Editing a minibinder against an RNA helicase

The target was an RNA helicase from Opisthokonta, possibly a single domain of it: MDLRDGDSRDEEWGTGGSSGGGNNDNKDYDGPAGMDVDGIIESTWTEVATSFDDMNLNESLLRGIYAYGFEKPSAIQQRAIMPCIKGHDAIAQAQSGTGKTATFSIAILQRIDSKSQETQALILAPTRELAQQIQKVVLALGDYMNVSCHACIGGTNLREDMRRLEMGVQIIVGTPGRVYDMINRRVLEPKDIKMFVLDEADEMLSRGFKDQIYDVFRFLPHDVQVVLLSATMPADVMDVTTKFMRKPITILVRRRS

The starting binder was a 63-residue miniprotein: MTEAERLIAAQPEEERRNYRQLYEAFVKFAREGRDLDELWENYQGFITEEDYKRLVAFAREEA

Every structure here was predicted and every outcome rests on a computed interface score, with nothing confirmed by experiment.

The first design made the edit Ala25Leu in helix 2 of the starting binder, which served as the template. Ala25 had rested against the target's Ala235. The modelled interface deteriorated sharply, and the binder could no longer be placed with confidence. Leucine probably needed more room than this close approach allowed.

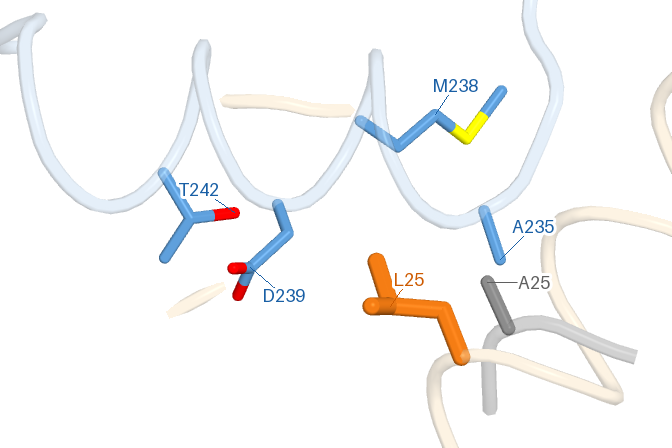
Ala25Leu, with the old side chain in gray, the new one in orange and target residues Ala235, Met238, Asp239 and Thr242 in blue. Here and below, any dashes link polar atoms that lie close in one sampled model; the text counts only contacts that most of the models share.

The second design combined Ala25Leu, again facing target Ala235, with Gln44Arg in helix 3, where the glutamine had grazed target Thr44. It was far inferior by the score and had no reliable pose. Since Leu25 had been enough to cause such a loss, the result said little about Arg44 except that it did not compensate.

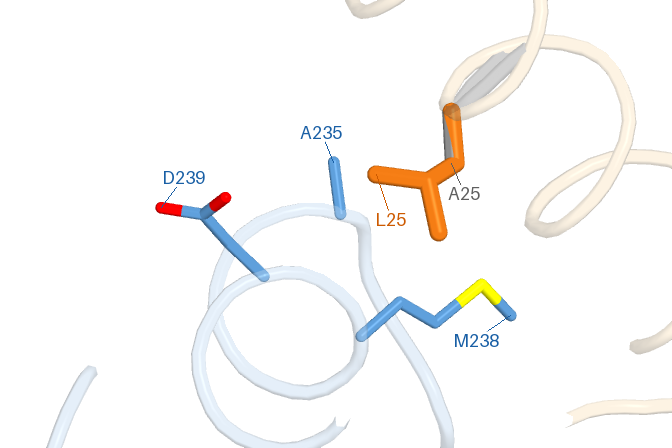
Ala25Leu laid onto the template's pose, beside target Ala235, Met238 and Asp239.

Next came Glu15Phe with Arg34Lys. Glu15, in helix 2, had formed a salt bridge with target Arg254 while lying near the like-charged target Glu42. Arg34, in a loop, had paired with target Asp239 and hydrogen-bonded to target Thr242, close to the target's positive Lys243. The modelled interface deteriorated greatly, leaving the binder's position uncertain. Lysine keeps arginine's charge but lacks its reach and branched hydrogen-bonding tip, and phenylalanine suits charged surroundings poorly, so either edit could have been responsible.

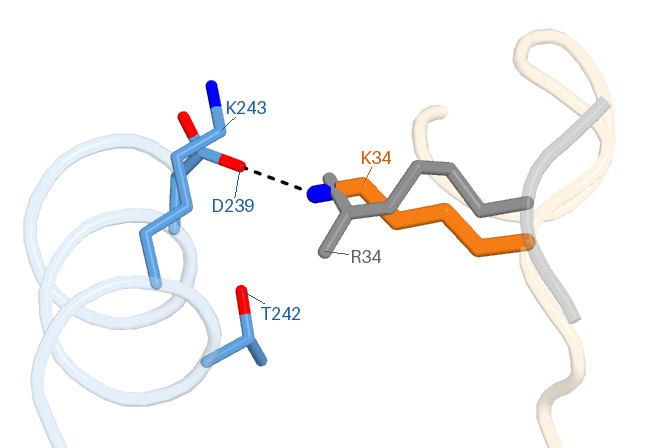
Arg34Lys with target Asp239, Thr242 and Lys243.

Glu15Gln alone removed the binder's negative charge between target Glu42 and Arg254. By the score, this design was level with the template, which was kept. Gln15 only brushed target Glu42 and Leu252, while the binder's Glu14 took over the salt bridge to target Arg254. That handover may explain why so little changed.

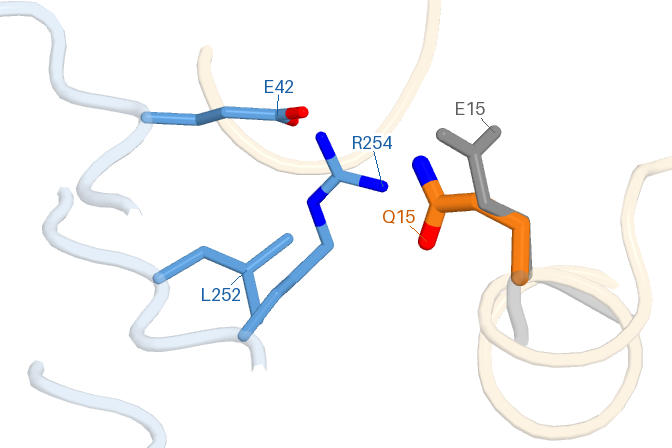
Glu15Gln among target Glu42, Leu252 and Arg254.

Glu15Lys reversed the same charge, accompanied by Leu22Arg at a helix 2 position that had leaned on target Met238. The modelled interface held about steady, and neither edit was adopted. Lys15 formed a salt bridge with target Glu42, binder Glu14 again picked up target Arg254, and Arg22 still lay against target Met238. Lost contacts with target Thr232 and Pro234, and a lost hydrogen bond to target Thr241, may have offset the gains.

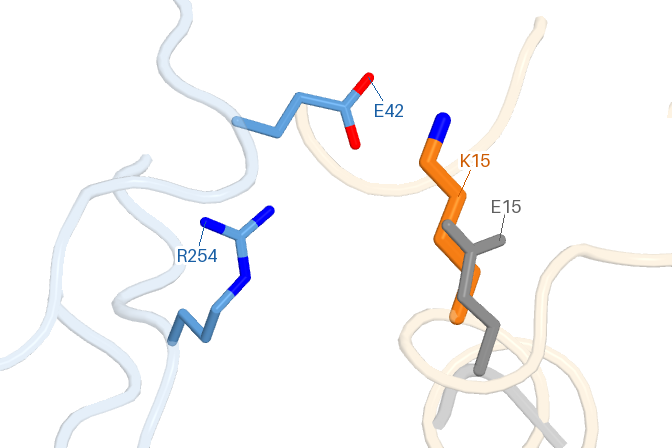
Glu15Lys with target Glu42 and Arg254.

Another design paired Glu14Asp with Ala25Val, both in helix 2. Glu14 had just reached target Arg254, and Ala25 had sat against target Ala235. The result was far inferior by the score, with no dependable placement. The shorter Asp14 could have contributed, but valine, like leucine, added bulk where there seemed to be little space.

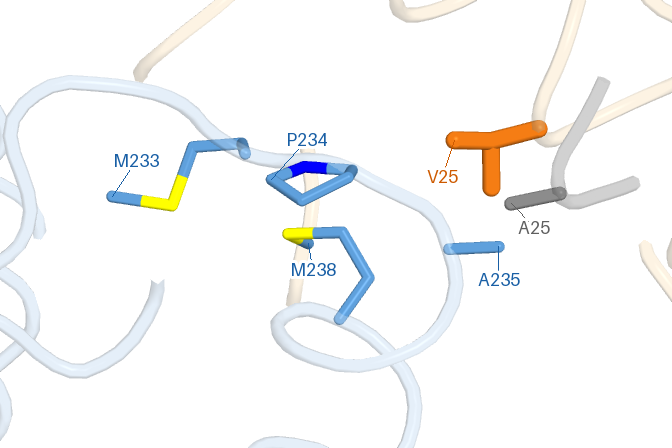
Ala25Val beside target Met233, Pro234, Ala235 and Met238.

Glu14His was then combined with Gln44Arg, replacing residues that had made only glancing contact with target Arg254 and Thr44, respectively. The modelled interface improved, and this design became the template. His14 settled against target Arg254 and Arg44 against target Thr44, while the binder's Asn42 and Phe46 traded some contacts. Fuller packing at either edited site could explain the gain, and the two could not be separated.

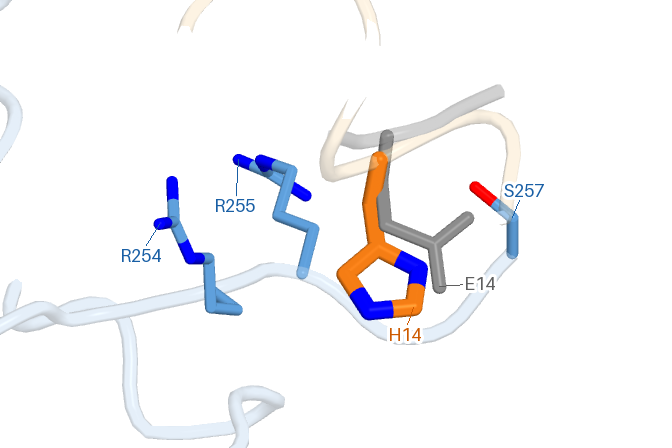
Glu14His near target Arg254, Arg255 and Ser257.

Asp37Glu lengthened a helix 3 side chain that had no lasting contact with the target. The score was essentially unchanged, and the template stayed. Glu37 found no partner either, as might be expected of a conservative edit away from the interface.

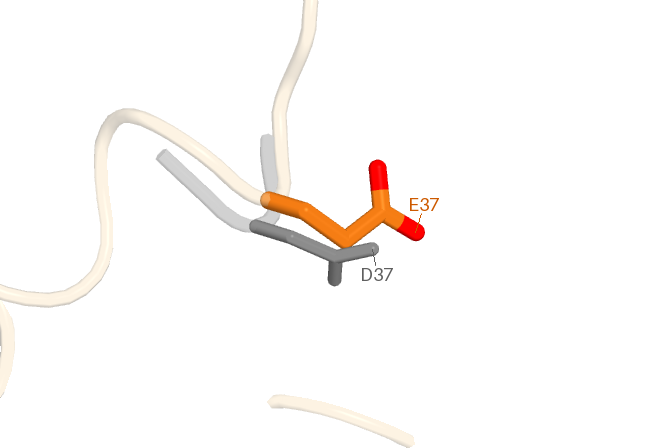
Asp37Glu, with no target residue near enough to be drawn.

His14Tyr and Phe46Asn followed. His14 had lain against target Arg254, while Phe46, in helix 3, had nestled among the target's Ile91, Met233, Met238, Thr250 and Leu252. This design was much inferior by the score and lacked a trustworthy pose. A small polar amide would probably fill that largely hydrophobic patch poorly, although Tyr14 may have shared the blame.

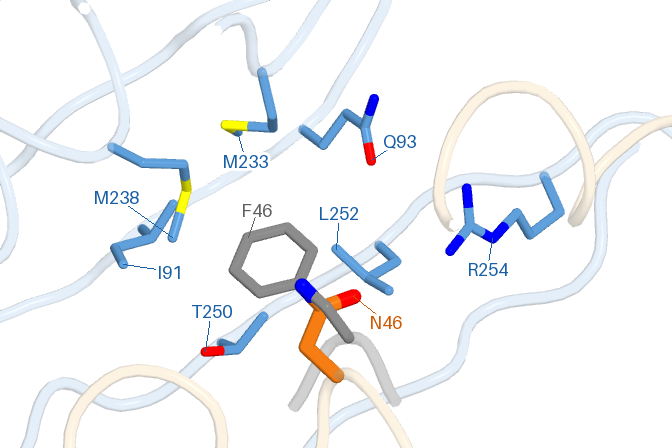
Phe46Asn laid onto the template's pose, among target residues including Ile91, Met233, Met238 and Leu252.

Phe46Tyr, made alone, added a hydroxyl to the ring occupying that same patch. The modelled interface deteriorated severely, and the prediction gave no clear placement. The site apparently needed a well-fitted nonpolar group. A buried hydroxyl takes up space and must shed its water, a cost that is hard to repay without a hydrogen-bond partner.

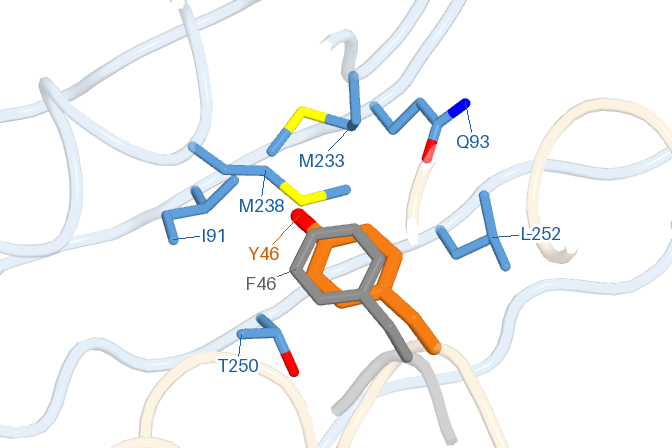
Phe46Tyr with target Ile91, Gln93, Met233, Met238, Thr250 and Leu252.

Also in helix 3, Leu39Tyr was tried with Asn42Asp. Leu39 had touched target Thr242, and Asn42 had hydrogen-bonded to the backbone of target Thr241 while contacting target Thr242 and Pro248. By the score the pair was far inferior, and its pose was unresolved. Aspartate cannot donate a hydrogen bond to a backbone carbonyl as asparagine can, and tyrosine may have crowded its neighbours.

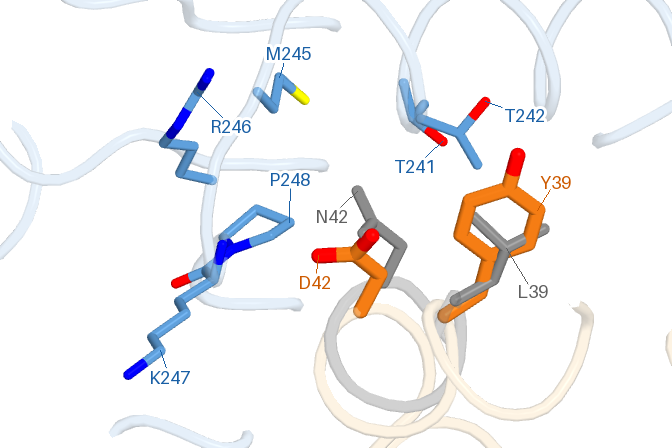
Asn42Asp and Leu39Tyr laid onto the template's pose, near target Thr241, Thr242, Lys247 and Pro248.

Phe29Ile in helix 2 came with Glu41Arg in helix 3. Phe29 had covered target Met238 and Asp239, and Glu41 had rested against target Lys247. The modelled interface deteriorated steeply, with no pose firm enough to interpret. Losing the broad ring and placing a positive charge beside a lysine were both plausible causes.

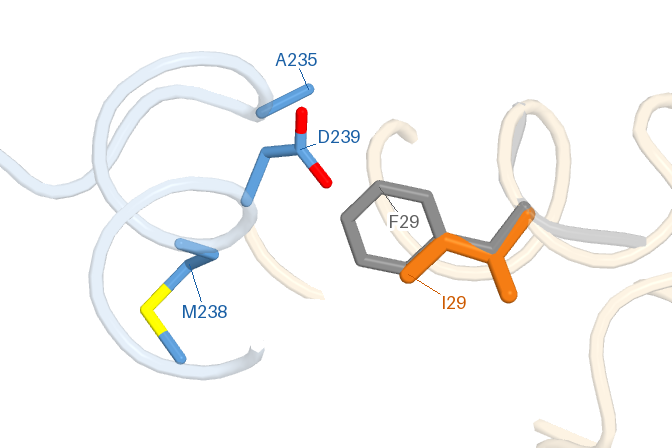
Phe29Ile laid onto the template's pose, with target Ala235, Met238 and Asp239.

Phe29Tyr altered the same ring over target Met238 and Asp239, while Glu15Lys replaced the salt-bridge partner of target Arg254. The design was inferior by the score. Tyr29 hydrogen-bonded to the backbone of target Asp239 but lost its contact with target Met238, and Lys15 only skimmed target Glu42. The new hydrogen bond may not have made up for the lost hydrophobic packing and salt bridge.

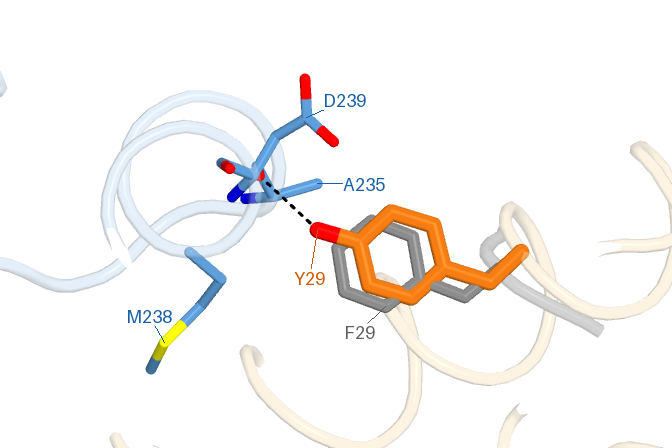
Phe29Tyr beside target Ala235, Met238 and Asp239.

Glu13Phe and His14Gln changed adjacent helix 2 residues. Glu13 had no stable partner, whereas His14 had been pressed against target Arg254. The modelled interface deteriorated. Phe13 did not engage the target, and Gln14 made only faint contact with its Arg254. Losing the histidine's packing was a likely reason, though an effect of Phe13 could not be excluded.

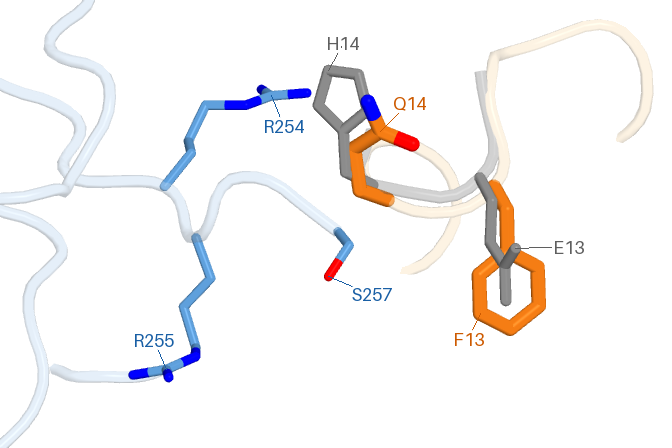
His14Gln and Glu13Phe with target Arg254, Arg255 and Ser257.

Glu15Gln returned, now with Lys28Arg in the same helix. Glu15 had still bridged to target Arg254 near target Glu42, and Lys28 had sat close to the like-charged target Lys210. This design was superior by the score and became the template. Gln15 lightly touched target Glu42. Arg28 remained near target Lys210, but also lay against target Ala235 and formed salt bridges with target Asp236 and Asp239. Those bridges offered the likeliest explanation, given that Glu15Gln had been neutral on the starting binder, but Lys28Arg was never tested alone.

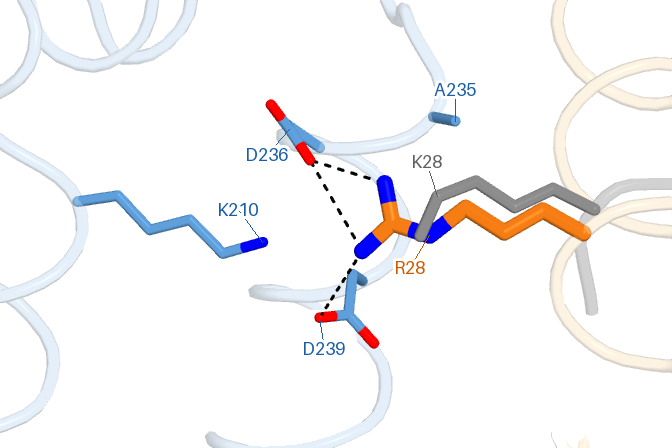
Lys28Arg with target Lys210, Ala235, Asp236 and Asp239.

Arg44Val replaced a helix 3 residue that, in this template, only grazed target Thr44. The modelled interface deteriorated greatly. Val44 nevertheless sat against target Thr44 and made a backbone hydrogen bond to target Thr250, so the contacts did not explain the loss. One possibility is that valine, branched close to the backbone, suited the helix less well than arginine or glutamine.

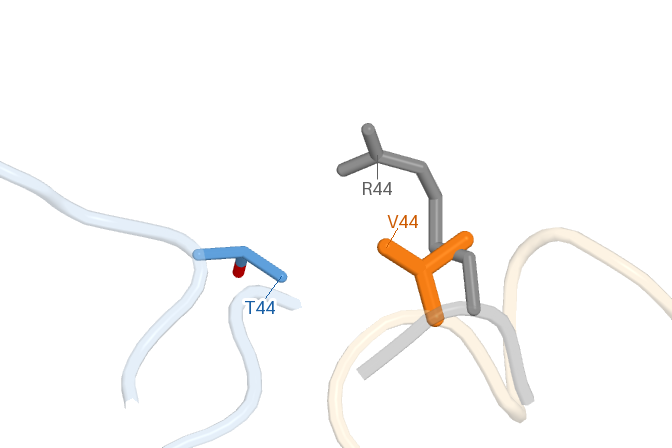
Arg44Val next to target Thr44.

Tyr43Phe removed the hydroxyl from a helix 3 ring that had lain against target Met238 and Thr242. The design was far superior by the score and took over as the template. Phe43 kept both contacts, and binder Asn42 lost its contact with target Pro248, so no new interaction accounted for the gain. A purely nonpolar ring may have provided the same packing without the cost of burying a hydroxyl.

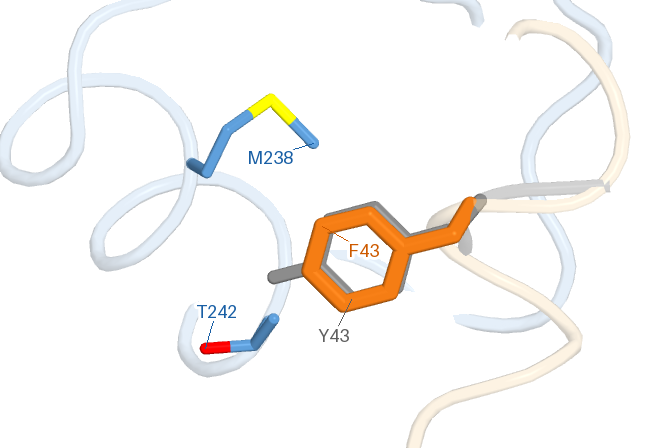
Tyr43Phe with target Met238 and Thr242.

Gln21Tyr was paired with Phe43Leu. Gln21, in helix 2, had hydrogen-bonded to the backbone of target Met233 and touched both that residue and target Pro234, while Phe43 had spanned target Met238 and Thr242. The modelled interface deteriorated sharply. Tyr21 lay against target Thr232 and Pro234 without the hydrogen bond, and Leu43 kept only target Met238. The binder's Leu39 and Asn42 also lost target Thr242 while helix 2 gained contacts, suggesting a shift in the binder's seating that either edit could have caused.

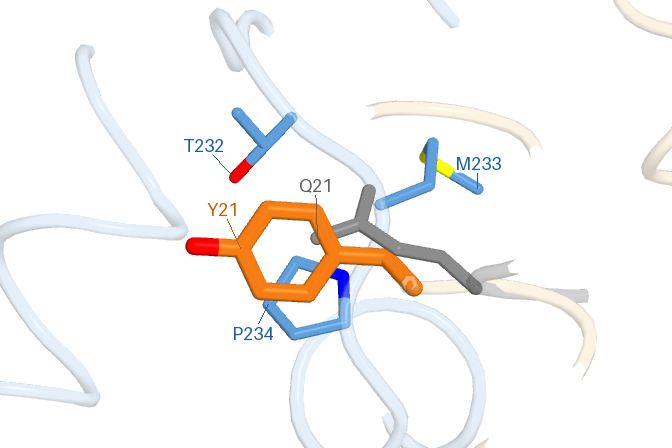
Gln21Tyr with target Thr232, Met233 and Pro234.

The best design overall carried Glu14His, Glu15Gln, Lys28Arg, Tyr43Phe and Gln44Arg, and was far superior to the start by the score: MTEAERLIAAQPEHQRRNYRQLYEAFVRFAREGRDLDELWENFRGFITEEDYKRLVAFAREEA

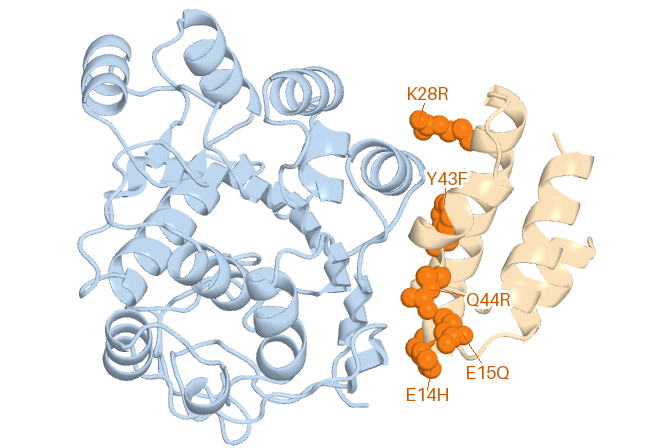
The whole final complex, with the target in pale blue, the binder in pale orange and the side chains that differ from the start as orange spheres.

Taken together, the predictions favored a binder with plain aromatic rings around target Met238. Phe29, Phe43 and Phe46 supplied them, with Phe46 also reaching target Ile91, Met233, Thr250 and Leu252. Single edits showed phenylalanine to be much preferred over tyrosine at binder positions 43 and 46, while the evidence at 29 came only from paired edits. Beside this core, binder position 25 needed to stay small, with alanine facing target Ala235.

Around the core, the favored design kept amide side chains for hydrogen bonding: Asn18 to target Gln93, and Gln21 and Asn42 to the target backbone at Met233 and Thr241. The binder's Arg28 and Arg34 met the acidic patch formed by target Asp236 and Asp239, His14 lay against target Arg254, and Arg44 against target Thr44. Most of these preferences rested on paired edits or on contacts alone. Binder position 15 accepted glutamate or glutamine, and position 37 either acidic residue.

The predictions argued most clearly against bulk at binder position 25, hydroxyls on the rings at 43 and 46, and valine at 44. More tentatively, they argued against shrinking any of the core rings or giving up the amides that held the target's backbone.